The binder covers a surface built from helices, strands and a long loop, where hydrophobic side chains mix with polar and charged ones. The target is a bacterial protein chain that goes by the name RNA signal recognition particle 4.5S RNA, and the binder is a nanobody. All structures are computed, and each outcome is judged from the predicted interface, with nothing measured.

Target: MAKYVDGFVIKVKKKNMPAYKKMAKLGKKIWLEYGALDYYECAADEFVPWGQGFPKMCNLKKDETILFSFIVYKSKAHRNKVNEKVHADPRMNLDNYDMPFDPKGFALAGFNVLMSK

Starting nanobody: QVQLVESGGGLVQAGGSLRLSCAASGRTDSIKYSGWFRQAPGKEREFVAAITWSKGKTYYADSVKGRFTISRDNAKNTVYLQMNSLKPEDTAVYYCAAAVHGSLYVFLPEYYSYWGQGTQVTVSS

A model of the two together, with the target as the first chain:
């Protein structure tokens, strides 16, 4: 079976990056504990100056940056089992943190891995 | 195993107020957070507000911040949406939803397990 990826593109206000990193650290721990193969949080560094580009496609503002994050699984079925356990975990407690990004600036999709090592 | 019933919708002039209620019954001890979503004709369903059942922490879409207040009465298993300073753009069917699992993604409808049938809110100019 092909590997599977949950991919995220998230606009985050630069001032909220410390809060985002704190949430991401917990997410990384929990997803990996339940068997995700890999977990990446990547902050934007450089944008290519041609084509439509990430800033224009995301309607990025000057006080914002982009996170490109992804979680790798053995298969879609594995991803579904891992996510079921992650979302049921008591540490996923919304009472303990503020959401560091706007819902309108959040994109999530599942991806089939076409090729990898 | 959770049933949700909305009430309080109706017709109101711009600038007016309405209070929506969402009564939960059944296995309400399983609910982690409740949310309000809305859908205008020809548009996608959008997040409005959410509240956790444990500590009452609240979340709002930017479009309603300062005008809408979500609250809960755990003794009555009821969640409210107080809508003030209503605008014609708030016209929509409003849906109550409940989630039985935690999630970082309080604004995504797919993480809500139970849904009400919706209540119409119409704001005239």
């Amino acid at each position: 079976m092909a590997k599977y990826v949950d991919g995220f593109v998230i606009k985050v206000k630069k001032k909220n990056m410390p809060a985002y990193k704190k949430m991401a650290k917990l997410g990384k721990k929990i997803w990996l504990e339940y068997g995700a193969l890999d977990y990446y949080e990547c902050a934007a560094d450089e944008f290519v100056p041609w084509g439509q580009g990430f800033p224009k496609m995301c309607n990025l503002k000057k006080d914002e940056t982009i996170l490109f994050s992804f979680i790798v699984y053995k298969s879609k079925a594995h991803r579904n089992k891992v996510n079921e356990k992650v979302h049921a975990d008591p540490r996923m407690n919304l009472d303990n943190y503020d959401m560091p990004f706007d819902p309108k600036g959040f994109a999530l999709a599942g991806f089939n891995v076409l090729m990898s090592k | 195993q959770v049933q949700l019933v909305e009430s309080g919708g109706g017709l109101v002039q711009a600038g007016g107020s309405l209070r929506l209620s969402c009564a939960a019954s059944g296995r309400t001890d399983s609910i982690k957070y409740s949310g309000w979503f809305r859908q205008a004709p020809g548009k996608e369903r959008e997040f409005v507000a959410a509240i956790t059942w444990s500590k009452g922490k609240t979340y709002y879409a930017d479009s309603v911040k300062g005008r809408f207040t979500i609250s809960r009465d755990n003794a009555k298993n009821t969640v409210y949406l107080q809508m003030n300073s209503l605008k014609p753009e708030d016209t929509a069917v409003y849906y109550c939803a409940a989630a039985v699992h935690g999630s970082l993604y309080v604004f995504l409808p797919e993480y809500y397990s139970y849904w009400g049938q919706g209540t119409q809110v119409t704001v005239s100019s």

Numbering runs sequentially along each chain, without an antibody scheme. Substitutions are always in the binder, and each trial modifies the running best.

## Trial 1: The middle of CDR3

What does G102P+L104W+Y105F do? Binder G102 makes a backbone hydrogen bond with target H87, L104 touches target M23, M92 and Y97, and Y105 meets target F8 and F106.

Result: The modelled interface improves, and all three substitutions are kept. The tryptophan spans target M23, L26, G27, M92 and L94 and hydrogen-bonds to the M92 backbone. The proline trades its bond for packing on target P90 and M92, while the phenylalanine retains target F106. Broader hydrophobic contact probably helps.

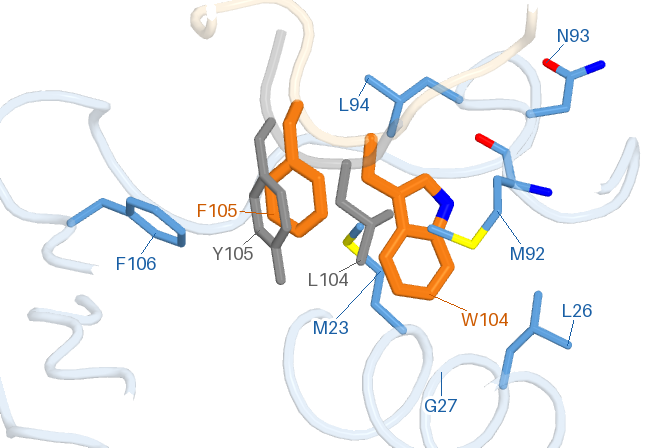
L104W+Y105F beside target M23, L26, M92, L94 and F106, with old side chains gray, new ones orange and target residues blue. Here and below, any dashes link polar atoms that lie close in one sampled model; some don't hold up in repeat predictions, and the text doesn't count them.

## Trial 2: Larger and charged side chains

How does S54H+K57R+P102M+W104R fare? Binder S54 hydrogen-bonds to target D95, K57 forms a salt bridge with target D98, and P102 and W104 both lean on target M92.

Result: Predicted affinity falls sharply, and no reliable pose emerges. Placing arginine's charge in the tryptophan's hydrophobic site is one plausible cause.

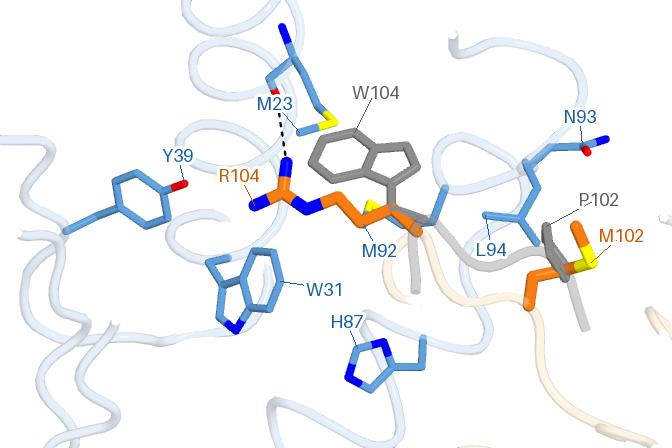
W104R+P102M near target M23, W31, M92 and L94.

## Trial 3: Positions 54, 57 and 102

What about S54G+K57W+P102T? The outgoing residues touch target D95, D98 and the P90/M92 pair, respectively.

Result: It scores below the running best. The threonine hydrogen-bonds to the backbone of target H87 and D89, and the glycine holds target D95 through its own backbone. The tryptophan rests on target D95 but cannot form the D98 salt bridge, a loss that may outweigh the new bonds.

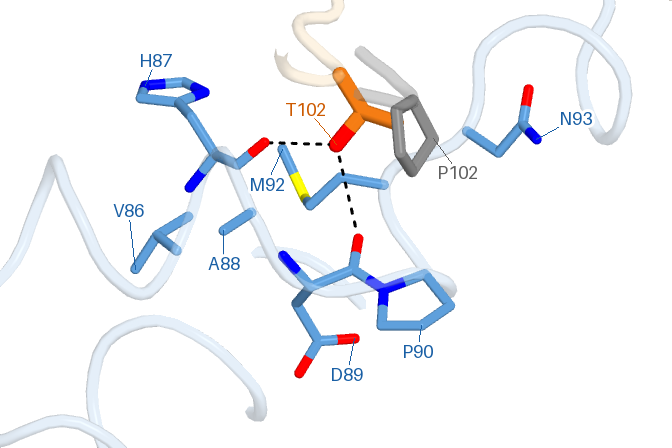
P102T beside target H87, D89, P90 and M92.

## Trial 4: Three aromatics and a lysine

What follows from K55R+Y59I+F107L+Y111F? Binder K55 touches target D95 and N96, and Y59 hydrogen-bonds to the backbone of target L94 and Y97. Binder F107 lies against target M99, F101, P103 and F106, and Y111 against target H87.

Result: The modelled interface deteriorates, leaving the placement uncertain. Isoleucine cannot make side-chain hydrogen bonds and leucine offers less surface than phenylalanine, so either could contribute.

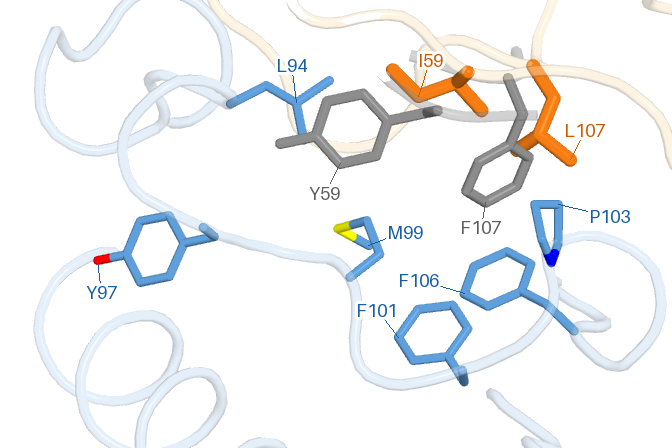
F107L+Y59I near target L94, Y97, M99, F101 and F106.

## Trial 5: Either side of the proline

How does H101K+S103T compare? Binder H101 rests on target H87 and A88, while S103 shares a backbone hydrogen bond with target M92.

Result: Predicted affinity rises, and the pair carries forward. The lysine only grazes target H87, but the threonine now hydrogen-bonds to it. That bond may be worth more than the lost contacts.

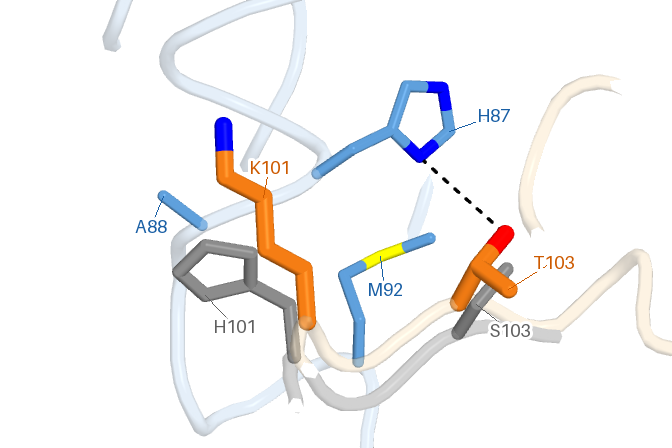
S103T+H101K beside target H87, A88 and M92.

## Trial 6: Three glycines and a phenylalanine

What happens with S54G+K57F+K101G+T103G? Binder S54 and K57 engage target D95 and D98, K101 brushes target H87, and T103 hydrogen-bonds to that histidine.

Result: It scores far below the running best, with no dependable pose. Several polar partners vanish together, and the glycines may also loosen the binder's loops.

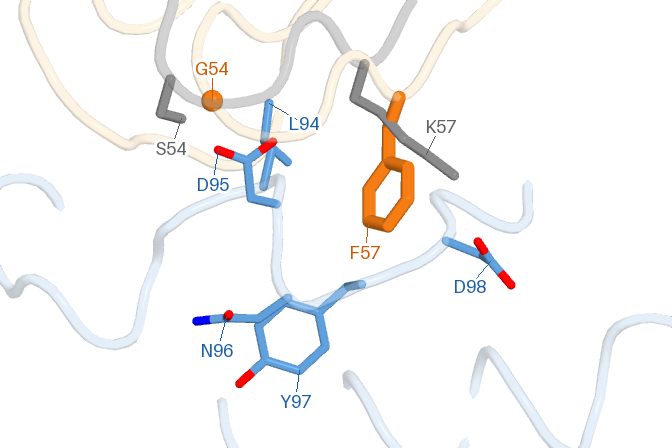
K57F+S54G near target D95, N96 and D98.

## Trial 7: Polar groups in CDR3

What does K55S+F105S+F107Y+Y111K bring? Binder K55 contacts target D95 and N96, and Y111 hydrogen-bonds to target H87. Binder F105 touches target F8, H87 and F106, while F107 covers target M99, F101, P103 and F106.

Result: The modelled interface deteriorates badly, and the binder finds no convincing position. Removing two rings and adding a hydroxyl to a third probably suits this largely aromatic surface poorly.

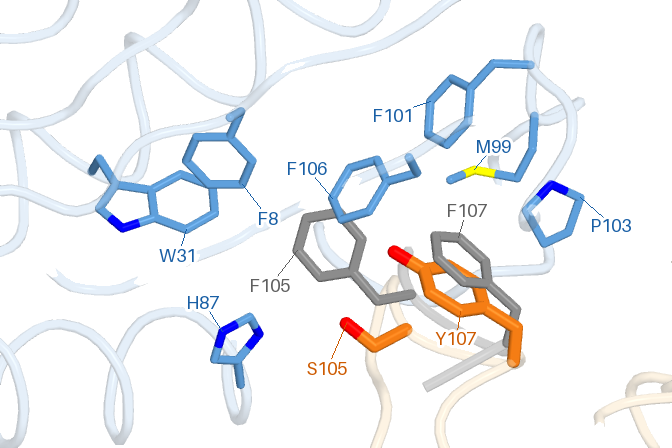
F107Y+F105S near target F8, M99, F101 and F106.

## Trial 8: Positions 54, 103 and 106

Where does S54R+T103I+V106A lead? Binder S54 and T103 hydrogen-bond to target D95 and H87, respectively, and V106 touches target L94.

Result: It scores about level with the running best and is not kept. Both bonds go, but the isoleucine packs on target L94 and makes backbone bonds with target M92 and Y97. The alanine still reaches target L94. Gains and losses seem to cancel.

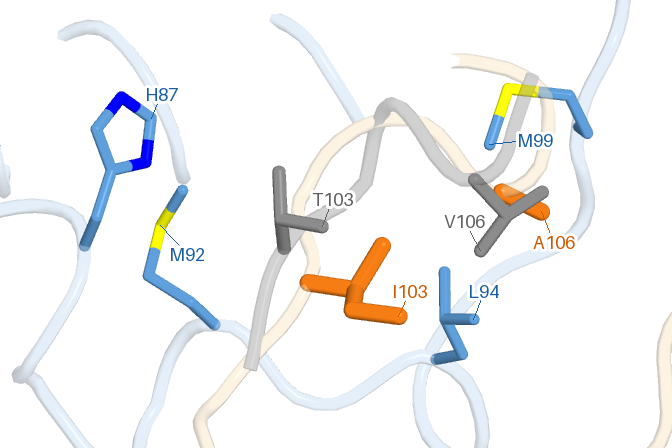
T103I+V106A beside target H87, M92 and L94.

## Trial 9: Around the edge

What comes of D29F+A99L+V106A+S113D? Only binder V106 has a steady target contact, with L94.

Result: The modelled interface improves, making this the running best. The alanine barely reaches target L94, and the other three still make no lasting contact. Binder Y33 regains target L94, and binder P102 shifts from target M92 to D89 and P90. The benefit may be indirect, through loop shape.

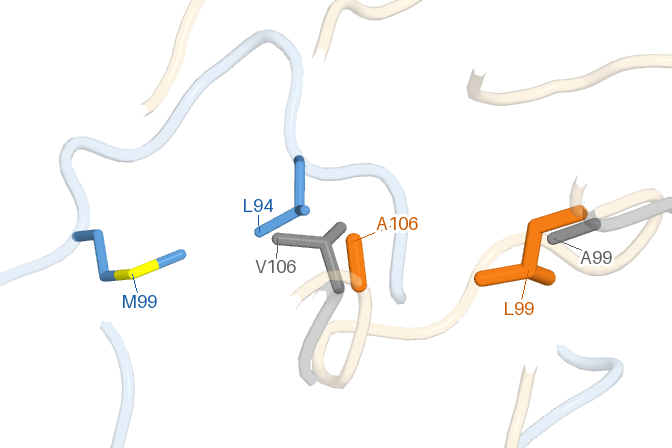
V106A+A99L with target L94 and M99.

## Trial 10: All three CDRs

How does Y33W+K57Y+F107R+Y111K do? Binder Y33 packs against target L94 and bonds to its backbone, and K57 pairs with target D98. Binder F107 occupies the patch from target M99 to F106, and Y111 touches target H87.

Result: Predicted affinity falls steeply, and the pose is unresolved. Likely costs include the missing salt bridge and a charge placed on a hydrophobic patch.

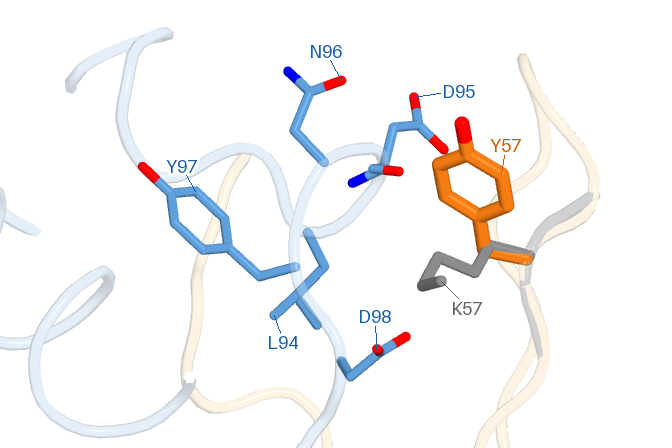
K57Y near target D95 and D98, with the variant laid onto the earlier design's pose.

## Trial 11: Smaller hydrophobic side chains

What is the effect of T52A+T103N+W104Y+F105L? Binder T52 and T103 hydrogen-bond to target D95 and H87, respectively. Binder W104 sits between target M23, L26, G27, M92 and L94, and F105 meets target F8 and H87.

Result: The variant scores well below the running best and lacks a trustworthy pose. Smaller side chains at 104 and 105 may leave gaps, and alanine cannot replace the hydroxyl at 52.

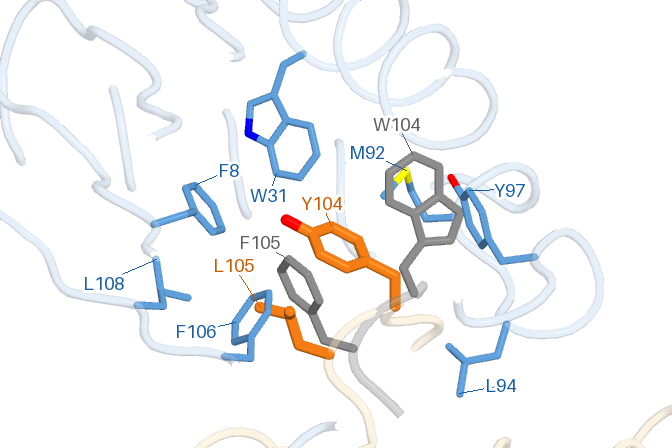
W104Y+F105L near target F8, M92, L94 and F106.

## Trial 12: Outside the contacts

Does W53A+V100R+P109E+E110G matter? None of these binder residues touches the target consistently.

Result: Predicted affinity rises, and all four are retained. The replacements make no steady contact either, though binder P102 gains a backbone hydrogen bond with target N93. The contacts do little to explain the gain.

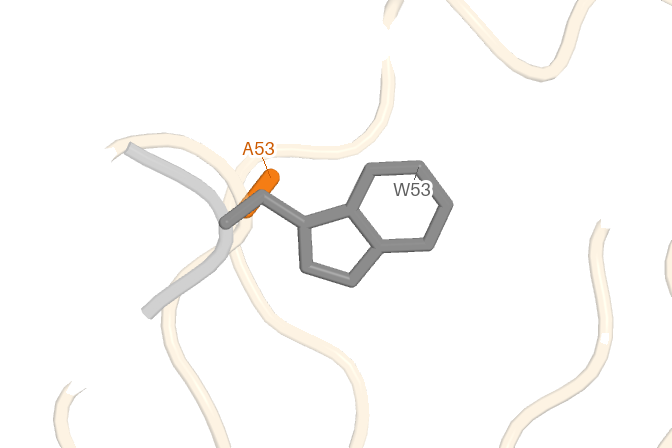
W53A, with no target residue close enough to be drawn.

## Trial 13: Along the target's loop

What about S54N+Y59R+F107Y? Binder S54 bonds to target D95. Binder Y59 bonds to the backbone of target L94 and Y97 and touches L94, D98 and M99, while F107 covers the neighbouring hydrophobic patch.

Result: The modelled interface deteriorates greatly. The asparagine hardly meets target D95, and the arginine keeps only target Y97 and M99. The tyrosine preserves all of the phenylalanine's contacts, but may bury its hydroxyl unfavourably. Binder P102 also loses its bond to target N93, so no single cause stands out.

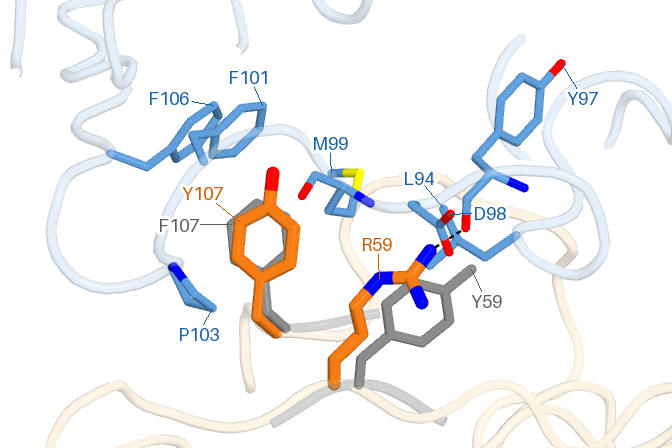
Y59R+F107Y beside target L94, Y97, M99, F101 and F106.

## Trial 14: Changes in size

How does K55R+T58A+W104F+A106G compare? Binder K55 engages target D95 and N96, and T58 has no steady partner. Binder W104 fills the site around target M23 and M92, and A106 skims target L94.

Result: It scores far below the running best. The arginine reproduces the lysine's contacts, but the glycine no longer reaches target L94. The phenylalanine loses target G27 and, lacking tryptophan's ring NH, the bond to the target M92 backbone. That is a likely cost, though it is not tested alone.

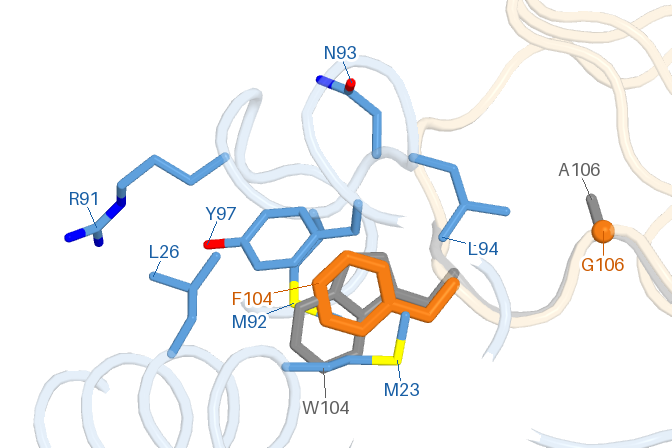
W104F+A106G beside target M23, L26, M92 and L94.

## Trial 15: CDR1 and the end of CDR2

What does K32I+T58A+Y59Q do? Binder K32 and T58 have no steady target partners, whereas Y59 lies along target L94, D98 and M99 and bonds to the L94 and Y97 backbone.

Result: The modelled interface improves, and the substitutions are kept. The glutamine packs on target L94 and M99 and hydrogen-bonds to the backbone of target Y97 and M99, while the isoleucine just brushes target N93. An amide can both donate and accept hydrogen bonds, which may suit this backbone better than the isoleucine or arginine tried at 59.

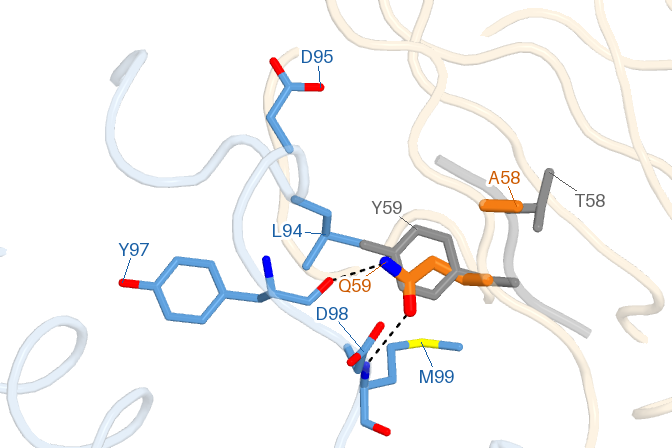
Y59Q+T58A beside target L94, Y97, D98 and M99.

## What the predictions favor

The best design combines trials 1, 5, 9, 12 and 15. It scores far above the start, with a confidently predicted interface.

Best design: QVQLVESGGGLVQAGGSLRLSCAASGRTFSIIYSGWFRQAPGKEREFVAAITASKGKAQYADSVKGRFTISRDNAKNTVYLQMNSLKPEDTAVYYCAALRKPTWFAFLEGYYDYWGQGTQVTVSS

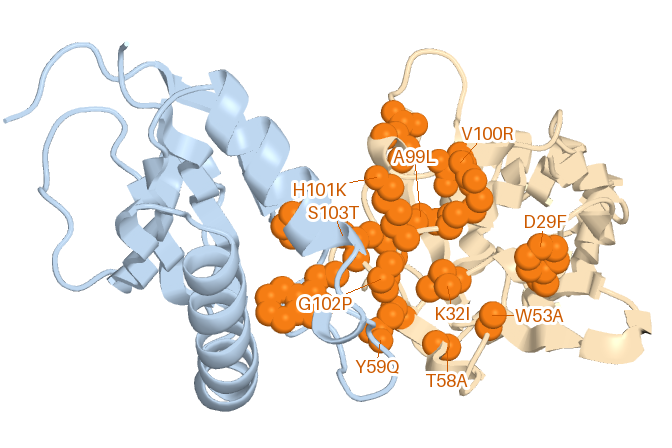
The whole final complex, with the target pale blue, the binder pale orange and side chains that differ from the start as orange spheres.

Because substitutions come in groups, individual preferences remain inferences. The predictions favor a hydrophobic CDR3 core. Tryptophan at binder 104 covers target M23, L26, G27, M92 and L94 and bonds to the M92 backbone. Phenylalanine at 105 meets target F8, H87 and F106, and another at 107 covers target M99, F101, P103 and F106. Binder P102 fits against target A88, D89, P90 and N93, while binder T103 and Y111 hydrogen-bond to target H87.

The target's loop favors polar partners: binder T52, S54 and K55 for target D95, lysine at 57 for target D98, and binder Y33 and Q59 for the loop's backbone. Positions 54 and 103 show some latitude, and residues outside the interface are also worth varying.

The predictions argue against shrinking or charging the rings at binder 104, 105 and 107, adding a hydroxyl at 107, or replacing the lysine at 57 with an aromatic residue.